The target was a TonB family protein from Niastella koreensis.

Target sequence: MIFSSCGKFDSEKRTSPVEIKGDTVTENENNDAFICEFPIPAEFPGGNVAWLKFLKRNLVYPEIAIDQNIQGTVIVQFKVCTDGTLCDIEAISGPNELKESAVKVIKKSPKWTPTSLNGCNVIDYKRQPIIFHMEYE

Starting nanobody, numbered sequentially along the chain: EVQLQASGGGLVQPGGSLRLSCAASGITVSVSIMSWYRQAPGKQREVVATINTYGSTKFQDSVEGRFTISRDMAKNTVYLQMNSLKPEDTAVYFCNAIRLEGYTVTYWGQGTQVTVSS

In silico complex, binder last:
């Protein structure tokens, strides 16, 4: 496959690039889904199932929060860069006692799949809720 | 509840201009990938313009240089400015949002008709 403009994208199809003159030619298209690609949002590698497994293995409930019965959701905002690296990682809301743990788990993540617009990787922001919940019995 | 309300369509002559608006509620446009799609009769729905959370934009080649996409954060609204309209731009236009807060979810607005004819 050959991506347009950020990398050629040739998906099992014709080799000729679409000629661009202000009007898009769509006739190149028996299975050429990549002339008009849907946006593909940034995501954790392997998707939401992999993300939940990652959290289960890596999220730490802080002792002080346990001792004080503090629960809640920390929203962590970060950039997903074009190479999938994460930067500008910041807890923007939630209980203060939980923020450090929420930021740490985001920092532990592998590279994310970046947002792709029209076949090109772009920087995007993500806001990820990190939920801390205690079950009582 | 998430709603995307598209408006601003109408009848215009070739070479004219229209501005479409997509007012969002229940979702924040600044942390969503916002797109305009269009669908002409008998054709597949296709993406026309996209703006992501960072402000990067991409356009279908046929509209690049003629259309621009922008956001008003205070009004939680996305705009598609369409200039130098051609009969080929005749379609129903749809607002689309991909939420990047929490689980990724896609939402569609209702369409607004754009007709370009002399």
């Amino acid at each position: 496959m050959i991506f347009s403009s950020c990398g050629k994208f040739d998906s099992e199809k014709r080799t000729s690039p679409v000629e661009i003159k202000g009007d898009t030619v769509t006739e190149n298209e028996n299975n050429d889904a990549f002339i008009c690609e849907f946006p593909i949002p940034a995501e954790f590698p392997g998707g939401n199932v992999a993300w939940l497994k990652f959290l289960k293995r890596n999220l730490v409930y802080p002792e002080i929060a346990i001792d004080q019965n503090i629960q809640g959701t920390v929203i962590v905002q970060f950039k997903v860069c074009t190479d999938g690296t994460l930067c500008d990682i910041e807890a923007i809301s939630g209980p203060n006692e939980l923020k450090e743990s929420a930021v740490k788990v985001i920092k532990k993540s592998p590279k994310w799949t970046p947002t792709s617009l029209n076949g090109c990787n772009v920087i995007d922001y993500k806001r990820q809720p990190i939920i801390f919940h205690m079950e009582y019995e | 509840e998430v709603q995307l309300q598209a408006s601003g369509g109408g009848l215009v002559q070739p070479g004219g201009s229209l501005r479409l608006s997509c007012a969002a509620s229940g979702i924040t446009v600044s942390v969503s990938i916002m797109s305009w799609y269009r669908q002409a009769p008998g054709k597949q729905r296709e993406v026309v313009a996209t703006i992501n959370t960072y402000g990067s934009t991409k356009f279908q080649d046929s509209v690049e240089g003629r259309f621009t996409i922008s956001r008003d954060m205070a009004k939680n609204t996305v705009y598609l400015q369409m200039n130098s309209l051609k009969p080929e731009d005749t379609a129903v236009y749809f607002c689309n949002a991909i939420r990047l807060e929490g689980y990724t979810v896609t939402y569609w607005g209702q369409g607004t008709q754009v007709t370009v004819s002399s």

All structures and changes in binding described here came from computational prediction, and none was measured experimentally.

## Step 1: F59W+Y103E

Introducing F59W in CDR2 and Y103E in CDR3 of the starting design, the initial reference, was predicted to diminish binding sharply. F59 had only grazed target N118, and the larger tryptophan found no stable partner. Y103 had rested against target N48, which the glutamate scarcely reached. The binder shifted, losing the hydrogen bond from its N52 to target D124 and the contacts of its S56 and K58 with target V122 and C120. The two substitutions could not be judged separately, and neither was kept.

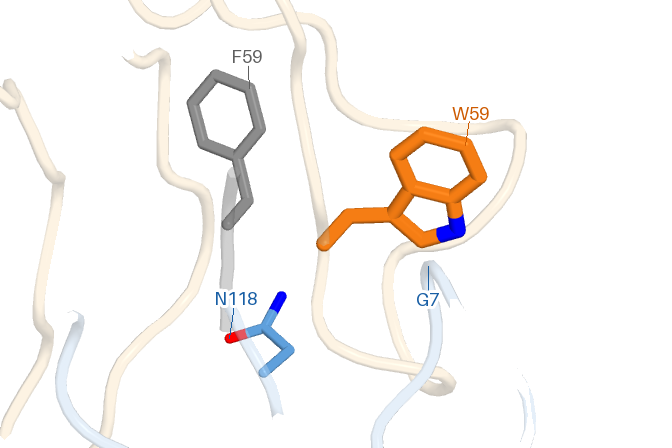
F59W near target G7 and N118, with the old side chain in gray, the new one in orange and target residues in blue. Only one of the repeated predictions is pictured each time, with dashes for its possible hydrogen bonds; the text goes by what most predictions agree on, which may be fewer bonds.

## Step 2: Y103Q

With Y103Q alone, predicted binding was greatly reduced. The glutamine lay against target I123 instead of N48, and the binder moved on the surface. Its T53 and L100 no longer packed against target D124, and its I98 left target P41. One CDR3 side chain thus appeared able to affect how two loops were seated. The starting design remained the reference.

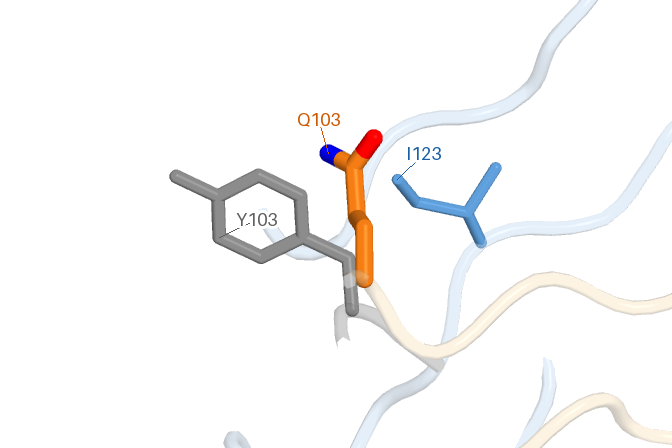
Y103Q beside target I123, with the old binder superimposed on the new pose.

## Step 3: T53S+Y103E

The variant carrying T53S in CDR2 and Y103E was expected to be a stronger binder, and it became the reference. Serine lacks the methyl group of threonine but retains the hydroxyl. Position 53 accordingly kept its hydrogen bonds to target D124 and the Y125 backbone, along with its packing on Y125. The pose shifted, and both this residue and binder L100 ceased to pack against D124. E103 maintained the contact with target N48.

The contacts did not explain the gain, and neither substitution could be credited alone. Y103E was, however, compatible with an improved design, which cast suspicion on F59W in step 1.

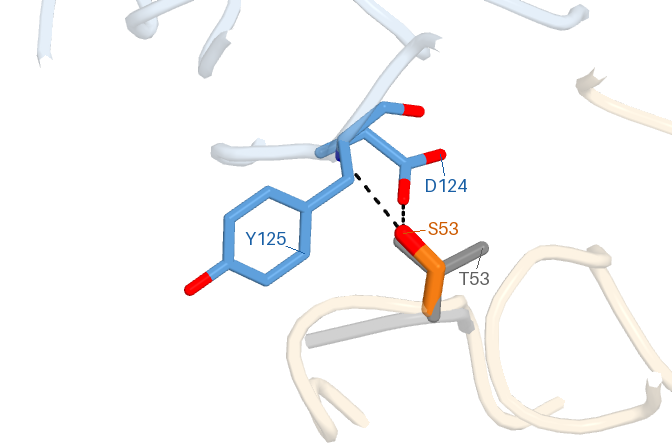
T53S with target D124 and Y125.

## Step 4: T50L

T50L, in CDR2, was predicted to diminish binding and was discarded. Threonine and leucine both packed against target P39 and L117, although the pose shifted with the substitution. Leucine suits such nonpolar neighbors chemically, so the unchanged partners offered no explanation. Its longer side chain, branching farther from the backbone, may have fitted the space less well.

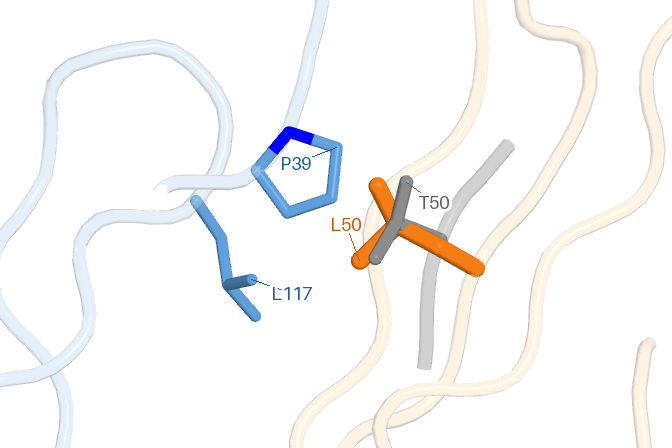
T50L with target P39 and L117.

## Step 5: T50I

Predicted binding was essentially unchanged by T50I, and the reference kept its threonine. Isoleucine also met target P39 and L117, again with a shift in pose. Like threonine, it branches at the first side-chain carbon, but it has no hydroxyl. The comparison with leucine suggested that shape mattered more here than polarity, and that extra hydrophobicity brought no benefit by itself.

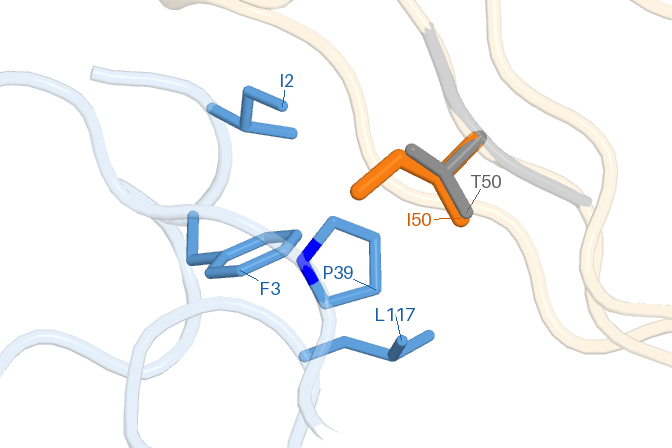
T50I with target I2, F3, P39 and L117, the old binder being overlaid on the new pose.

## Step 6: I33V

The CDR1 substitution I33V was expected to give a much weaker binder and was rejected. I33 had packed against target P39 and P41, whose proline rings offer a nonpolar surface. Valine, one carbon smaller, touched neither and met target L117 in a different binding pose. The full reach of isoleucine probably helped to hold the nanobody on the two prolines.

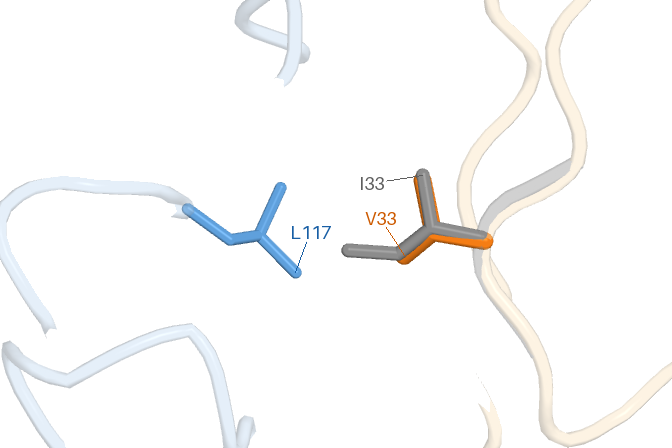
I33V beside target L117, with the old binder superimposed on the new pose.

## Step 7: N52Y+Y54F

Combining N52Y and Y54F in CDR2 reduced predicted binding severely, so the reference stood. N52 had packed against target L117 and D124 while hydrogen bonding to D124 and the I123 backbone. Y54 had lain against target K79, I123 and Y125. The variant could not be placed reliably on the target, leaving no new contacts to interpret. Replacing a small amide with an aromatic ring was the more drastic change, but removal of the Y54 hydroxyl could also have contributed.

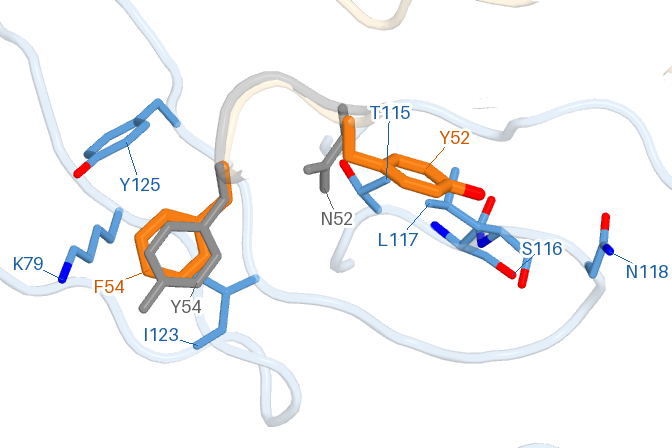
N52Y+Y54F laid onto the earlier design's pose, among target residues including K79, L117, I123 and Y125.

## Step 8: Y54V+G102S

Y54V in CDR2, together with G102S in CDR3, was predicted to diminish binding strongly and was not retained. Valine still contacted target I123 and Y125 and added D124, but no longer reached K79. G102 had formed backbone hydrogen bonds with target K126 and R127, whereas serine only brushed these residues and P129. The pose shifted, and binder E101 lost its packing against R127. Disruption of the backbone bonds was a plausible cause, although loss of the aromatic ring could not be excluded.

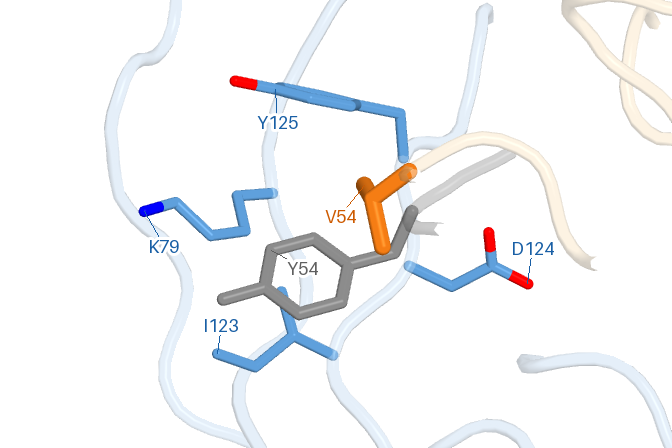
Y54V with target K79, I123, D124 and Y125.

## Step 9: V31I

V31I, in CDR1, was predicted to boost binding and was carried forward into the new reference. Valine had packed against target R127 alone, while isoleucine contacted both R127 and Y125. These residues lie two positions apart in a strand, which places their side chains on the same face. The added carbon probably allowed one hydrophobic residue to span the tyrosine ring and the aliphatic part of the arginine.

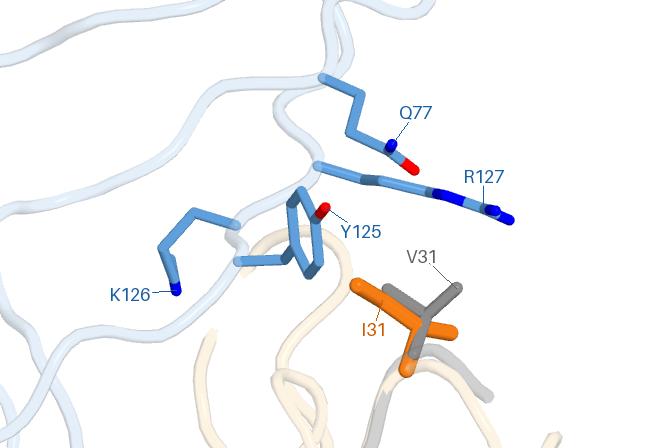
V31I with target Q77, Y125, K126 and R127.

## Step 10: L100D+E103T

The CDR3 double variant L100D+E103T was expected to be a far weaker binder and was set aside. L100 had packed against target K126 and shared a backbone hydrogen bond with R127. Aspartate instead formed a salt bridge with K126 and touched target P41, while T103 had no lasting contact to replace that of E103 with target N48.

As the pose shifted, binder I31 left target Y125, and binder S53 lost hydrogen bonds to target D124 and the Y125 backbone. New contacts appeared, including hydrogen bonds from binder S53 to target R127 and from binder S56 to the target I123 backbone. Whichever substitution was responsible, these and the salt bridge apparently did not compensate for the original arrangement.

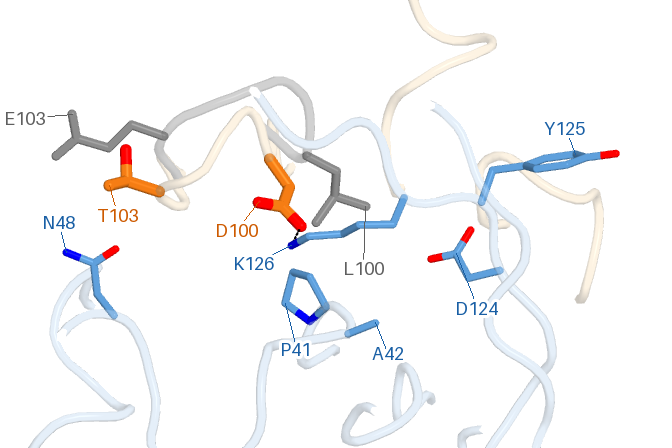
L100D+E103T with target residues including P41, N48 and K126.

## Step 11: S53I+Y54K

Predicted binding fell steeply with S53I+Y54K, and the reference was unchanged. Isoleucine, which has no hydroxyl, kept none of the contacts that S53 had made with target D124 and Y125. Lysine left the Y54 site at target K79, I123 and Y125 and met target D32 in a different pose. Lost hydrogen bonds or a positive charge placed near K79 could each have displaced CDR2, but their effects were not separable.

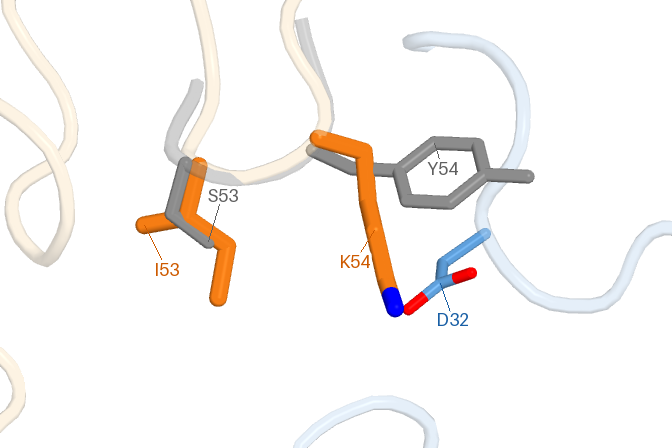
S53I+Y54K with target D32, the old binder being overlaid on the new pose.

## Step 12: N52Y

On its own, N52Y was predicted to diminish binding drastically and was discarded. In the reference, N52 sat against target L117 and D124 and hydrogen bonded to the I123 backbone. With tyrosine, there was again no reliable placement of the binder. This substitution was therefore sufficient for a loss like that in step 7, leaving the effect of Y54F unknown. The site probably had too little room for an aromatic ring.

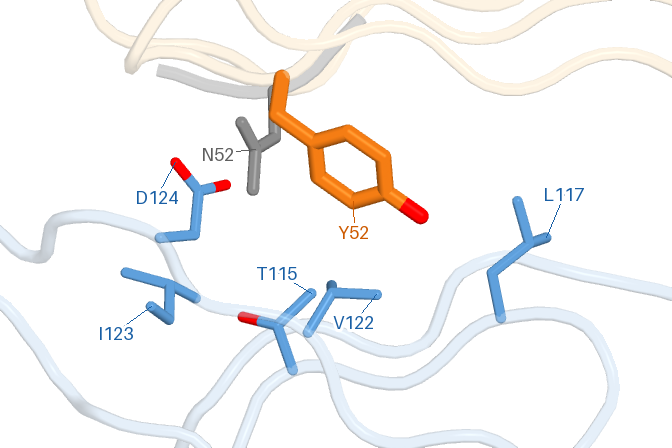
N52Y with target T115, L117, V122, I123 and D124.

## Step 13: F59Q

F59Q left predicted binding about the same and was not adopted. In this reference, F59 made a hydrogen bond to target N118 through its backbone, while the glutamine had only marginal contact with that residue. Neither the bond nor the aromatic ring therefore seemed essential, as would suit a position at the edge of the interface.

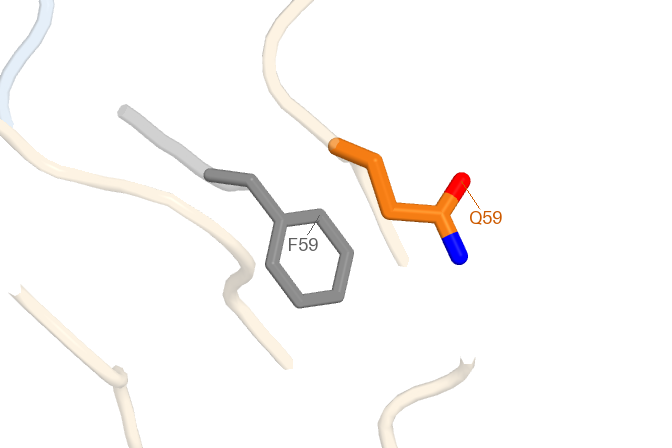
F59Q, with no target residue close enough to be drawn.

## Step 14: G102V

A much weaker binder was expected from G102V, and the reference retained glycine. Valine packed against target W51, Q128 and P129, but the backbone hydrogen bonds from position 102 to target K126 and R127 disappeared. Binder E101 gained a backbone bond to K126, and framework V47 reached target E37. However, E101 no longer packed against R127, and binder E103 left target N48. As with serine in step 8, adding a side chain seemed to prevent the close backbone approach that glycine allowed.

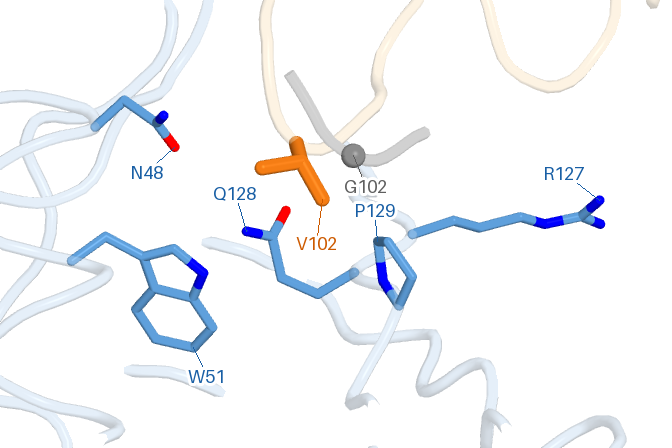
G102V with target N48, W51, R127, Q128 and P129.

## Step 15: S53H

With S53H, predicted binding was heavily reduced, and the substitution was rejected. The hydrogen bonds from S53 to target D124 and Y125 were lost, and histidine had no consistent partner in the different pose that resulted. Histidine can form hydrogen bonds, so polarity alone was apparently insufficient. Across serine, threonine, isoleucine and histidine, only the small hydroxyl-bearing residues had held this site.

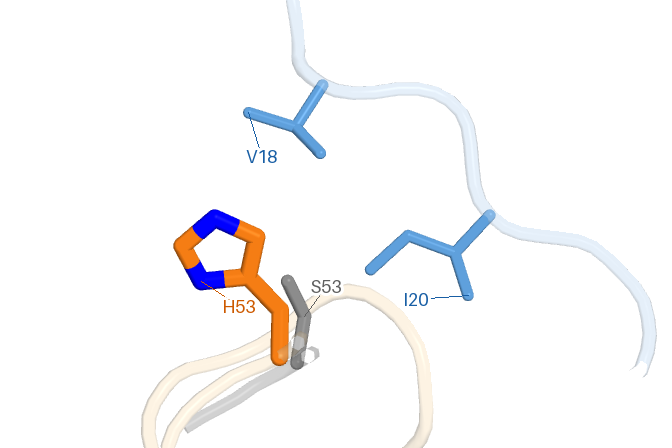
S53H with target V18 and I20, the old binder being superimposed on the new pose.

## Step 16: T50P

T50P made no appreciable difference to predicted binding, so the reference stood. Proline packed against target P39 and L117, as threonine had. Its tolerance was further evidence that the hydroxyl was dispensable. Threonine, isoleucine and proline all hold much of their bulk near the backbone, which may explain why they fared better than leucine.

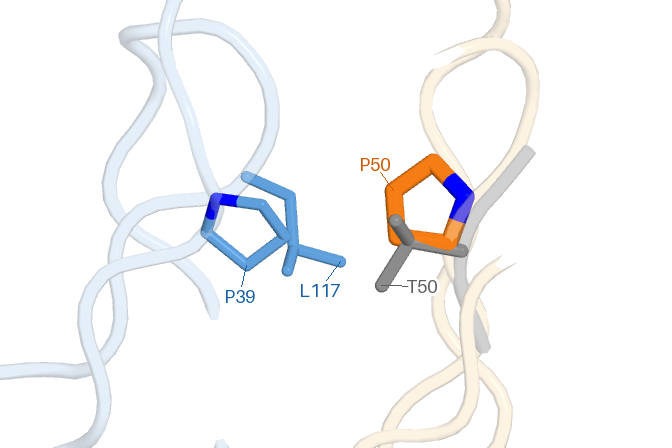
T50P with target P39 and L117.

## Final design and target preferences

The best design was the reference established in step 9. It carried V31I+T53S+Y103E, had a confidently modelled interface and was expected to be a much stronger binder than the starting nanobody.

Final sequence: EVQLQASGGGLVQPGGSLRLSCAASGITVSISIMSWYRQAPGKQREVVATINSYGSTKFQDSVEGRFTISRDMAKNTVYLQMNSLKPEDTAVYFCNAIRLEGETVTYWGQGTQVTVSS

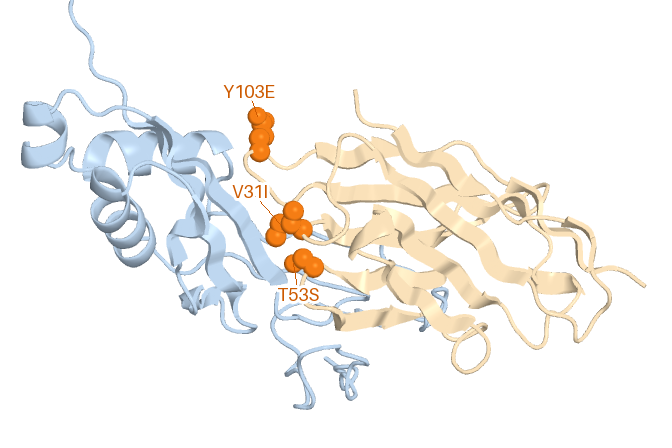
The final complex, with the target in pale blue, the binder in pale orange and the side chains that differ from the start as orange spheres.

The predictions favored a binder that engaged target I123 to R127 with all three loops. In CDR2, this meant a compact N52 bonding to the target I123 backbone, a small hydroxyl residue at 53 for target D124 and Y125, and Y54 lying across target K79, I123 and Y125. In CDR3, L100 and G102 supplied backbone hydrogen bonds, and E101 formed a salt bridge with target R127. Glutamate at 103 maintained contact with target N48, although its benefit was never separated from that of T53S.

In CDR1, isoleucine was preferred to valine both at 31, against target Y125 and R127, and at 33, against target P39 and P41. Binder position 50 accepted threonine, isoleucine or proline, and 59 accepted phenylalanine or glutamine. The framework contacts of Y37 and V47 with target F38 and C36 were present in the final design but were not tested.

The predictions argued against bulky residues at binder positions 52 and 53, a side chain at 102, valine at 33, leucine at 50 and glutamine at 103. They favored modest changes that preserved the hydrogen bonds along the target strand over new contacts made at their expense.